Reading the interface between a nanobody and a YolD-like protein

The starting design is a nanobody modelled against a YolD-like family protein from a Clostridiaceae bacterium.

Target: MKLERLITKGVQQNIPIEIQILLWNMQNKLRKQQKEINYLQVYRLEAIQKHLQLIEHTAEQPFYQMSYYCVVENAVTEKVYIIETDYHTKLVETMLLASEY

Starting nanobody: QVQLVEYGGGSVQAGGYLRLSCVASGSVSRITLMGWYRQAPGKERELVASIFTASGTIYADSVKGRFTISRDNAKNTVYLQMNSLKPEDTAVYYCAAIVGRRRRRAYWGQGTQVTVSS

Modelled complex:
């Protein structure tokens, strides 16, 4: 089954590409640690300082929680989802702002 | 338990426009994502555009700037405005709707033919 990854217009416009890459890497780590994951993965982004990003990744059923502090060019404060949809022939993960859901 | 009916397919000349609509009925309150896929002869079905309930949109690179997806939540209808059509846009266009939280299910329409002639 192929995995396809997409972002919404809101993510393209509001989430720096460096941070998008970090979120995809955290999603990869989740999939290596868990065989079954919740379709909804929540990433809370908090700008601690201009160059210091906090990322809190959470999910329910199965429970998951991971936090990272990262040095970035421009930290942002946003709530982001990665949502899985299974189309039988492919699996799609979409990154979107919570406000877009 | 969700039915999707596509409207607005047809034949146009290159450079023309079409507007597709897809009306959802049945257990529609749990639809969170609607979109359009297309399949040309000899090719795999591919995403064209999709839209979340609030505002999130996704477009295939091949249609960005030419196609616009929109949604009327009160009518459970999704639209695809297709401008600057090209012969390579020729395909059967399918509406899809994603329903549910944990057991997410995809529902598909029967498809509508779009033909773009040079």
């Amino acid at each position: 089954m192929k995995l396809e990854r997409l972002i919404t217009k809101g993510v393209q416009q509001n989430i720096p590409i460096e941070i998008q890459i970090l979120l995809w890497n955290m999603q990869n780590k989740l999939r290596k640690q868990q065989k079954e994951i919740n379709y909804l993965q929540v990433y809370r982004l908090e700008a601690i300082q201009k160059h210091l990003q906090l990322i809190e990744h959470t999910a329910e059923q199965p429970f998951y929680q991971m936090s990272y502090y990262c040095v970035v060019e421009n930290a942002v404060t946003e709530k982001v989802y990665i949502i899985e949809t299974d189309y039988h022939t492919k699996l799609v993960e979409t990154m979107l702002l919570a406000s877009e859901y | 338990q969700v039915q999707l009916v596509e409207y607005g397919g047809g034949s146009v000349q290159a450079g023309g426009y079409l507007r597709l609509s897809c009306v959802a009925s049945g257990s529609v309150s749990r639809i969170t994502l609607m979109g359009w896929y297309r399949q040309a002869p000899g090719k795999e079905r591919e995403l064209v555009a999709s839209i979340f309930t609030a505002s999130g949109t996704i477009y295939a690179d091949s249609v960005k700037g030419r196609f616009t997806i929109s949604r009327d939540n009160a009518k459970n209808t999704v639209y695809l405005q297709m401008n600057s059509l090209k012969p390579e846009d020729t395909a059967v266009y399918y509406c899809a709707a994603i329903v549910g939280r944990r057991r997410r299910r995809a529902y598909w329409g029967q498809g509508t033919q779009v033909t773009v002639s040079s």

Numbering runs sequentially along each chain rather than by an antibody scheme. In the nanobody's CDR2, F52 and I58 cover a patch formed by target L6, T8, T94, L96 and Y101, while the backbone hydrogen-bonds to target K9 and E100. CDR3 lies along target Y39 and E84 to Y87, and framework residues Y37 and W108 also meet target Y87.

Every structure and change in binding here is computed, not measured. All mutations are in the nanobody, and each round is compared with the current lead, initially the starting design.

Q: I58 in CDR2 rests against target L6, T8 and T94. What does I58P do?

A: Predicted binding is weaker, and the variant has no reliable placement on the target. Proline probably covers this patch less well and may distort the neighbouring backbone.

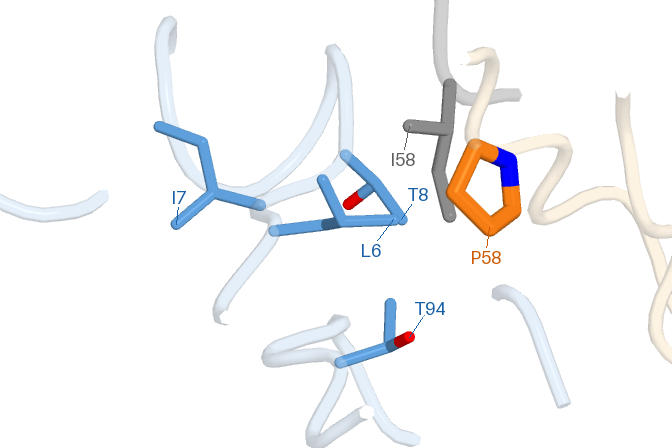
I58P beside target L6, I7, T8 and T94, with the old side chain gray, the new one orange and target residues blue. Dashes in these pictures mark polar contacts in a single prediction; a bond that most other predictions lack is treated as absent in the text.

Q: F52 lies against target T94, L96 and Y101, and I58 against target L6, T8 and T94. How does F52R/I58P fare?

A: It underperforms in silico, with an uncertain binding position. Arginine brings charge to a largely nonpolar patch, but I58P is unfavorable alone, so the effect of F52R is unclear.

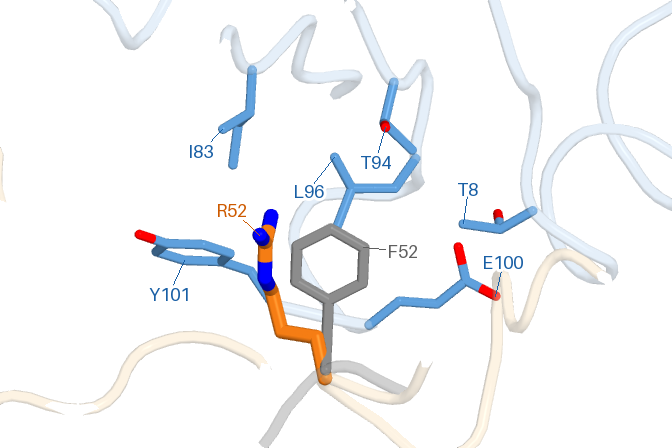
F52R, overlaid on the earlier design's pose, near target T94, L96 and Y101.

Q: R104 in CDR3 touches target Y39 and hydrogen-bonds to target T85 and the E84 backbone. What happens with R104P?

A: Predicted binding is much stronger, and this becomes the current lead. P104 keeps the Y39 contact and forms a backbone hydrogen bond with target D86, while nanobody A106 gains backbone bonds to target D86 and H88. Proline plausibly stiffens the loop in a shape suited to this pairing. That appears to outweigh losing the arginine's bonds and the contacts of nanobody I58 with target T94 and nanobody R101 with target Y39.

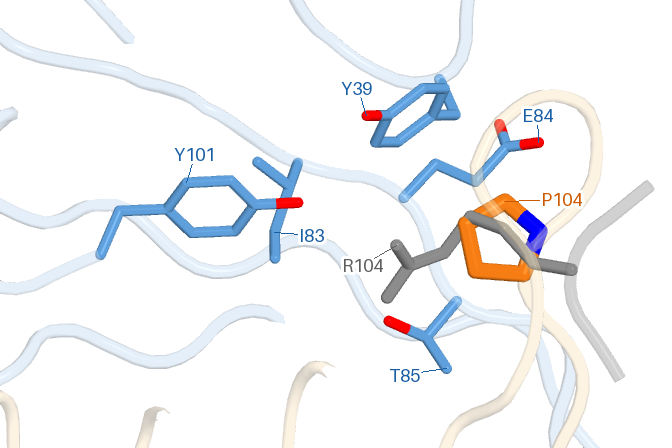
R104P beside target Y39, E84 and T85.

Q: R30 in CDR1 has no lasting target contact, and I98 in CDR3 meets target T85 and Y87. What comes of R30G/I98V?

A: The pair outperforms the current lead in silico and is carried forward. G30 remains out of contact, and the smaller V98 touches T85 but not Y87. These contacts do not explain the gain, and neither mutation can be credited separately.

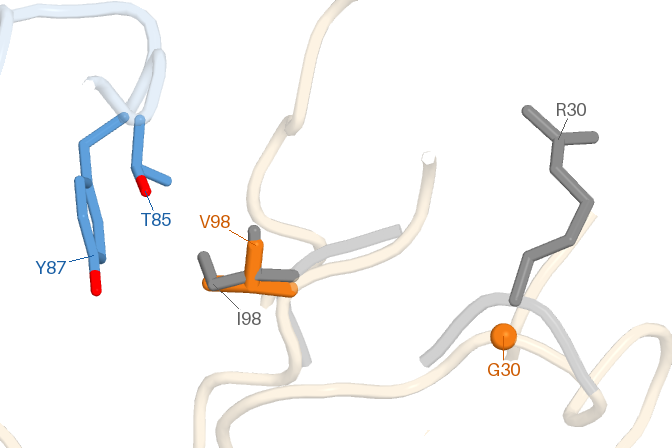
R30G/I98V, with target T85 and Y87.

Q: I58 now contacts target L6 and T8. How does I58L compare?

A: It is a poorer predicted binder, although leucine reaches target I7 and T94 as well. The contacts offer no explanation. Since proline also does worse, isoleucine's branching next to the backbone may suit this spot.

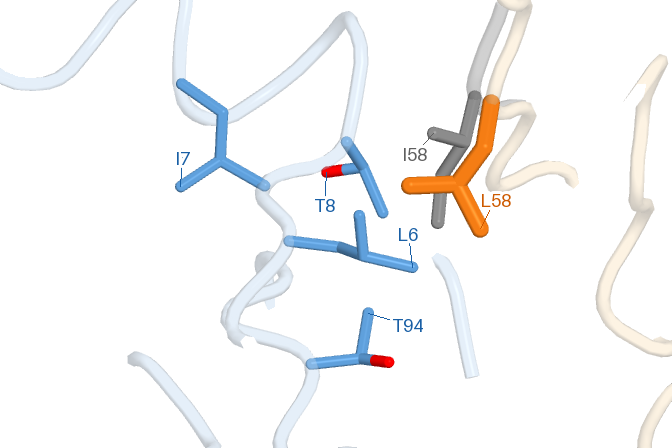
I58L beside target L6, I7, T8 and T94.

Q: L33 in CDR1 only grazes target Y87. What is the effect of L33F?

A: It is predicted to be very harmful. F33 contacts target T85, and its larger ring may crowd the region where CDR3 meets the target.

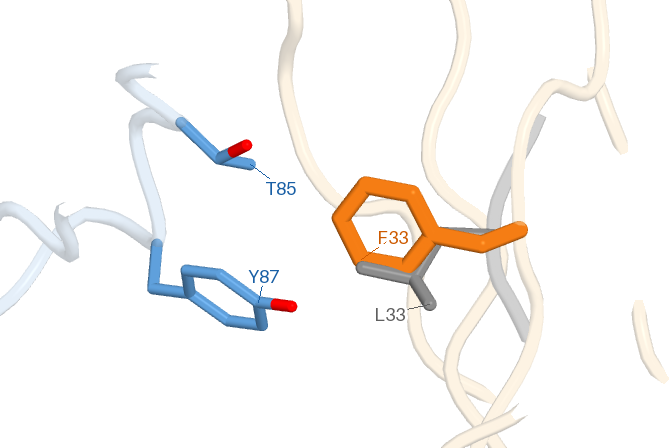
L33F near target T85 and Y87.

Q: T32 touches target Y101, R103 has no consistent partner, and A106 lies against target Y87 with a backbone bond to D86. What about T32A/R103H/A106R?

A: Predicted binding is far weaker, and no dependable pose emerges. A bulky arginine at 106 could disturb the close backbone pairing, though the other mutations may also contribute.

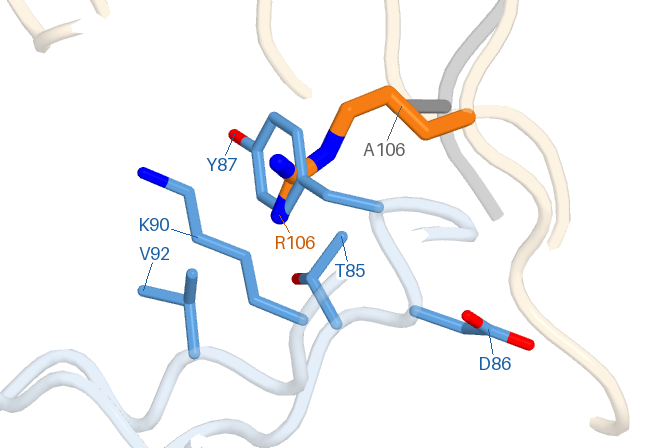
A106R, overlaid on the earlier design's pose, near target T85, D86 and Y87.

Q: The backbone of G56 in CDR2 hydrogen-bonds to that of target E100. What follows from G56V?

A: The variant underperforms badly in silico and cannot be placed with confidence. Glycine needs little room and allows backbone angles that valine resists, and either property may be needed here.

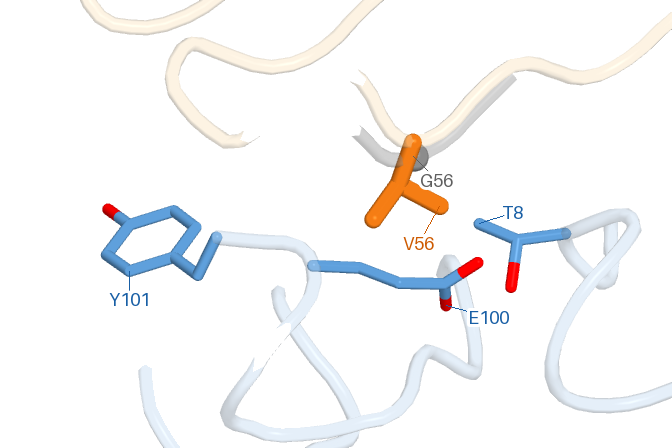
G56V, overlaid on the earlier design's pose, near target T8, E100 and Y101.

Q: T57 makes a backbone hydrogen bond with target K9. Where does T57I leave the design?

A: It is predicted to be harmless but no real help, so the current lead stays. I57 keeps the bond and adds side-chain contact with K9. The backbone probably does the useful work here.

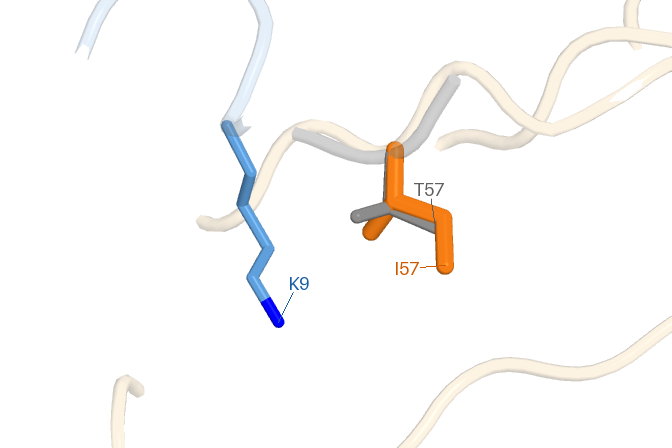
T57I beside target K9.

Q: S55 shares a backbone bond with target E100, G100 has no steady partner, and R105 brushes target T85 and D86. How does S55G/G100L/R105T do?

A: This is a better predicted binder and becomes the current lead. Nanobody L100 now lies against target Y39, while G55 only skims target E100 and T105 skims target D86 and H88. Nanobody V98 gains contact with target Y87, and nanobody R103 with target Y39 and D86. Fuller packing around CDR3 may explain the gain, though no mutation is isolated.

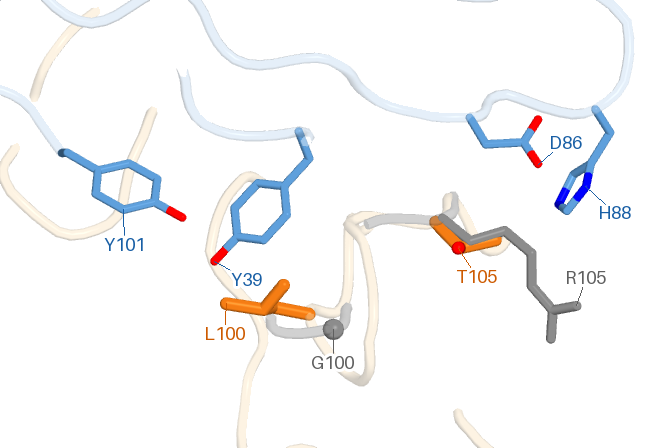
G100L/R105T, with target Y39, D86, H88 and Y101.

Q: F52 covers target T8, T94, L96 and Y101, I58 meets target L6 and T8, and R102 grazes target Y39. What does F52E/I58Y/R102Q bring?

A: Predicted binding is much weaker, with no trustworthy pose. Burying a charge at 52 or fitting a large ring at 58 could each be costly, but their effects cannot be separated.

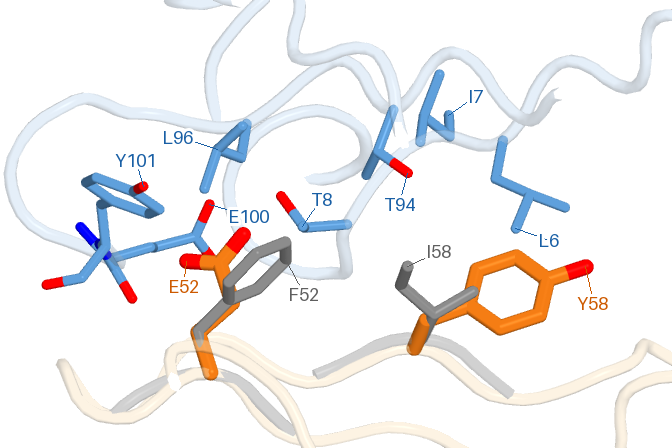
F52E/I58Y, overlaid on the earlier design's pose, near target L6, T8, T94, L96 and Y101.

Q: I58 touches target L6 and T8, while P104 touches target Y39 and T85 and bonds to the D86 backbone. What results from I58P/P104R?

A: The pair is predicted to be strongly harmful. P58 meets target L6 and T94, and R104 touches target Y39 and forms a salt bridge with E84. The backbone bonds from 104 to target D86 and from nanobody T57 to target K9 disappear. Both loops seem to shift, and new contacts with target I83 and Y101 do not compensate.

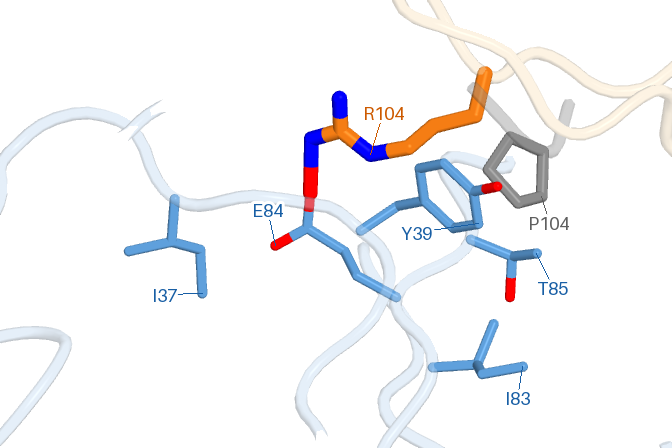
P104R near target Y39, I83, E84 and T85.

Q: With P104 against target Y39 and T85 and bonded to D86, what does P104R do alone?

A: It underperforms in silico, though less severely than with I58P. R104 keeps those interactions and adds hydrogen bonds to target T85 and the E84 backbone, but nanobody R103 loses target Y39. The D86 bond therefore does not require proline, whose advantage more likely lies in restraining the loop.

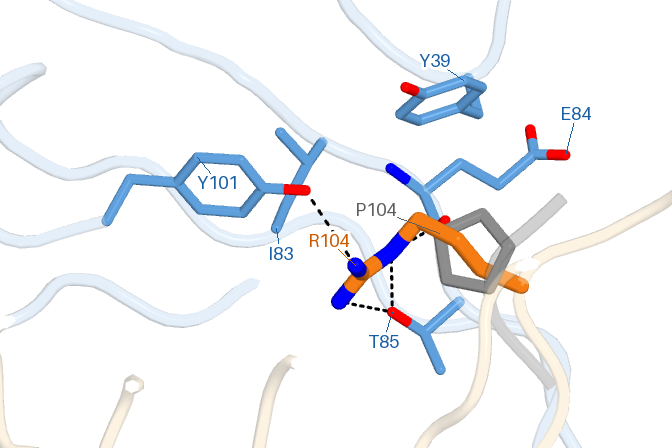
P104R beside target Y39, E84 and T85.

Q: Nanobody L100 rests on target Y39. How does L100H fare?

A: Predicted binding is weaker. Histidine keeps the contact and adds a hydrogen bond to Y39, but nanobody V98 loses target Y87. Nonpolar packing seems worth more here than a polar bond that competes with water.

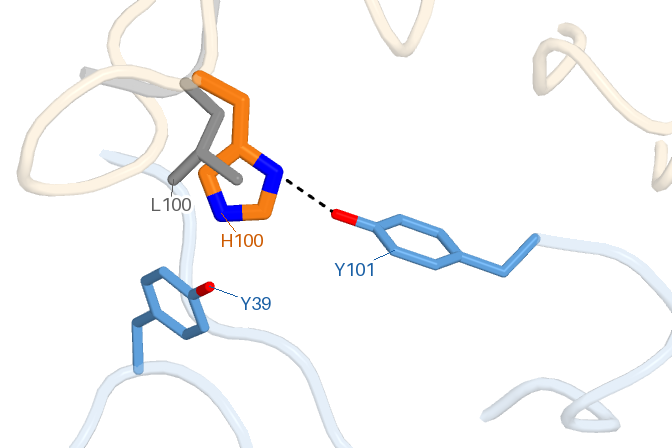
L100H near target Y39 and Y101.

Q: F52 spans target T8, T94, L96 and Y101, and P104 meets target Y39, T85 and D86. What happens with F52L/P104D?

A: It is a far poorer predicted binder, without a settled pose. Leucine may underfill the ring's site, while aspartate removes proline's restraint and puts negative charge near target E84 and D86. Either could be responsible.

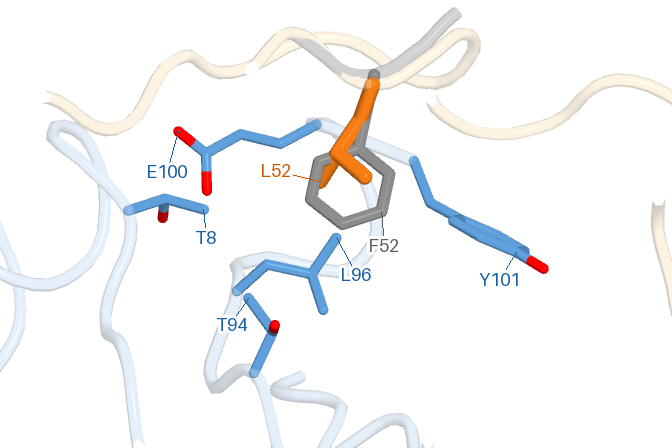
F52L, overlaid on the earlier design's pose, near target T8, T94, L96 and Y101.

Q: A54 touches target E100 and Y101, A96 grazes target Y87, and R102 grazes target Y39. What is the effect of A54V/A96V/R102Y?

A: The combination is predicted to be harmful. V54 keeps its partners, V96 sits against target Y87, and Y102 remains marginal. However, nanobody G56 loses its bond to target E100, and nanobody T32 and V98 lose target Y101 and Y87, respectively. The added bulk may displace these neighbours.

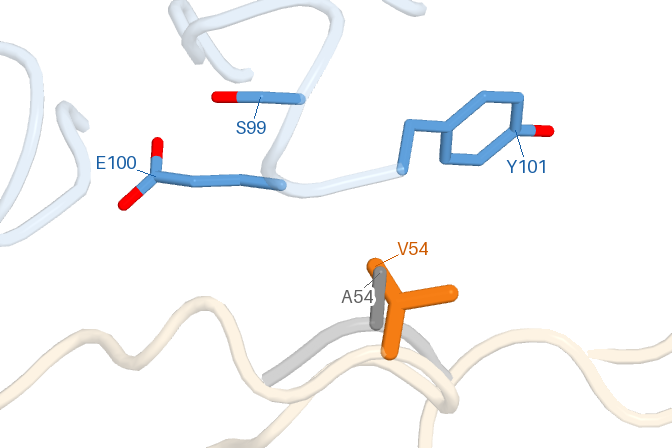
A54V beside target S99, E100 and Y101.

The best design overall carries R30G/S55G/I98V/G100L/R104P/R105T. Its predicted binding is far stronger than the start's, and its interface is modelled with confidence.

Final nanobody: QVQLVEYGGGSVQAGGYLRLSCVASGSVSGITLMGWYRQAPGKERELVASIFTAGGTIYADSVKGRFTISRDNAKNTVYLQMNSLKPEDTAVYYCAAVVLRRRPTAYWGQGTQVTVSS

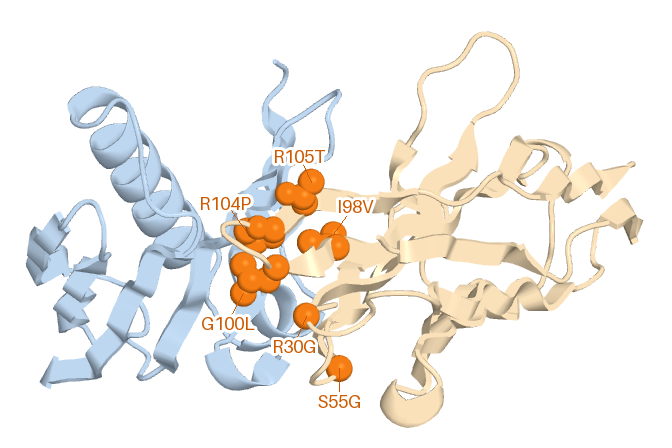
The final complex, with the target pale blue, the nanobody pale orange and side chains that differ from the start as orange spheres.

What does this target want from a binder? In CDR2, the predictions favor isoleucine at 58 against target L6 and T8, and glycine at 56 for backbone pairing with target E100. Position 57 bonds to target K9 with either threonine or isoleucine. They also support keeping F52 over target T94, L96 and Y101, although it is only ever replaced alongside other mutations.

In CDR3, they favor proline at 104 and leucine at 100 against target Y39, with the backbones of P104 and A106 paired to target D86. Nanobody Y37, V98, A106 and W108 surround target Y87. In the final model, salt bridges also link nanobody R103 to target D86 and nanobody E44 to target K2.

The predictions disfavor phenylalanine at 33, valine at 56, proline or leucine at 58, histidine at 100 and arginine at 104. Less certainly, they discourage charge at 52 and bulk at 54, 96 or 106. Preserving loop shape and backbone pairing appears to matter more than adding side-chain contacts.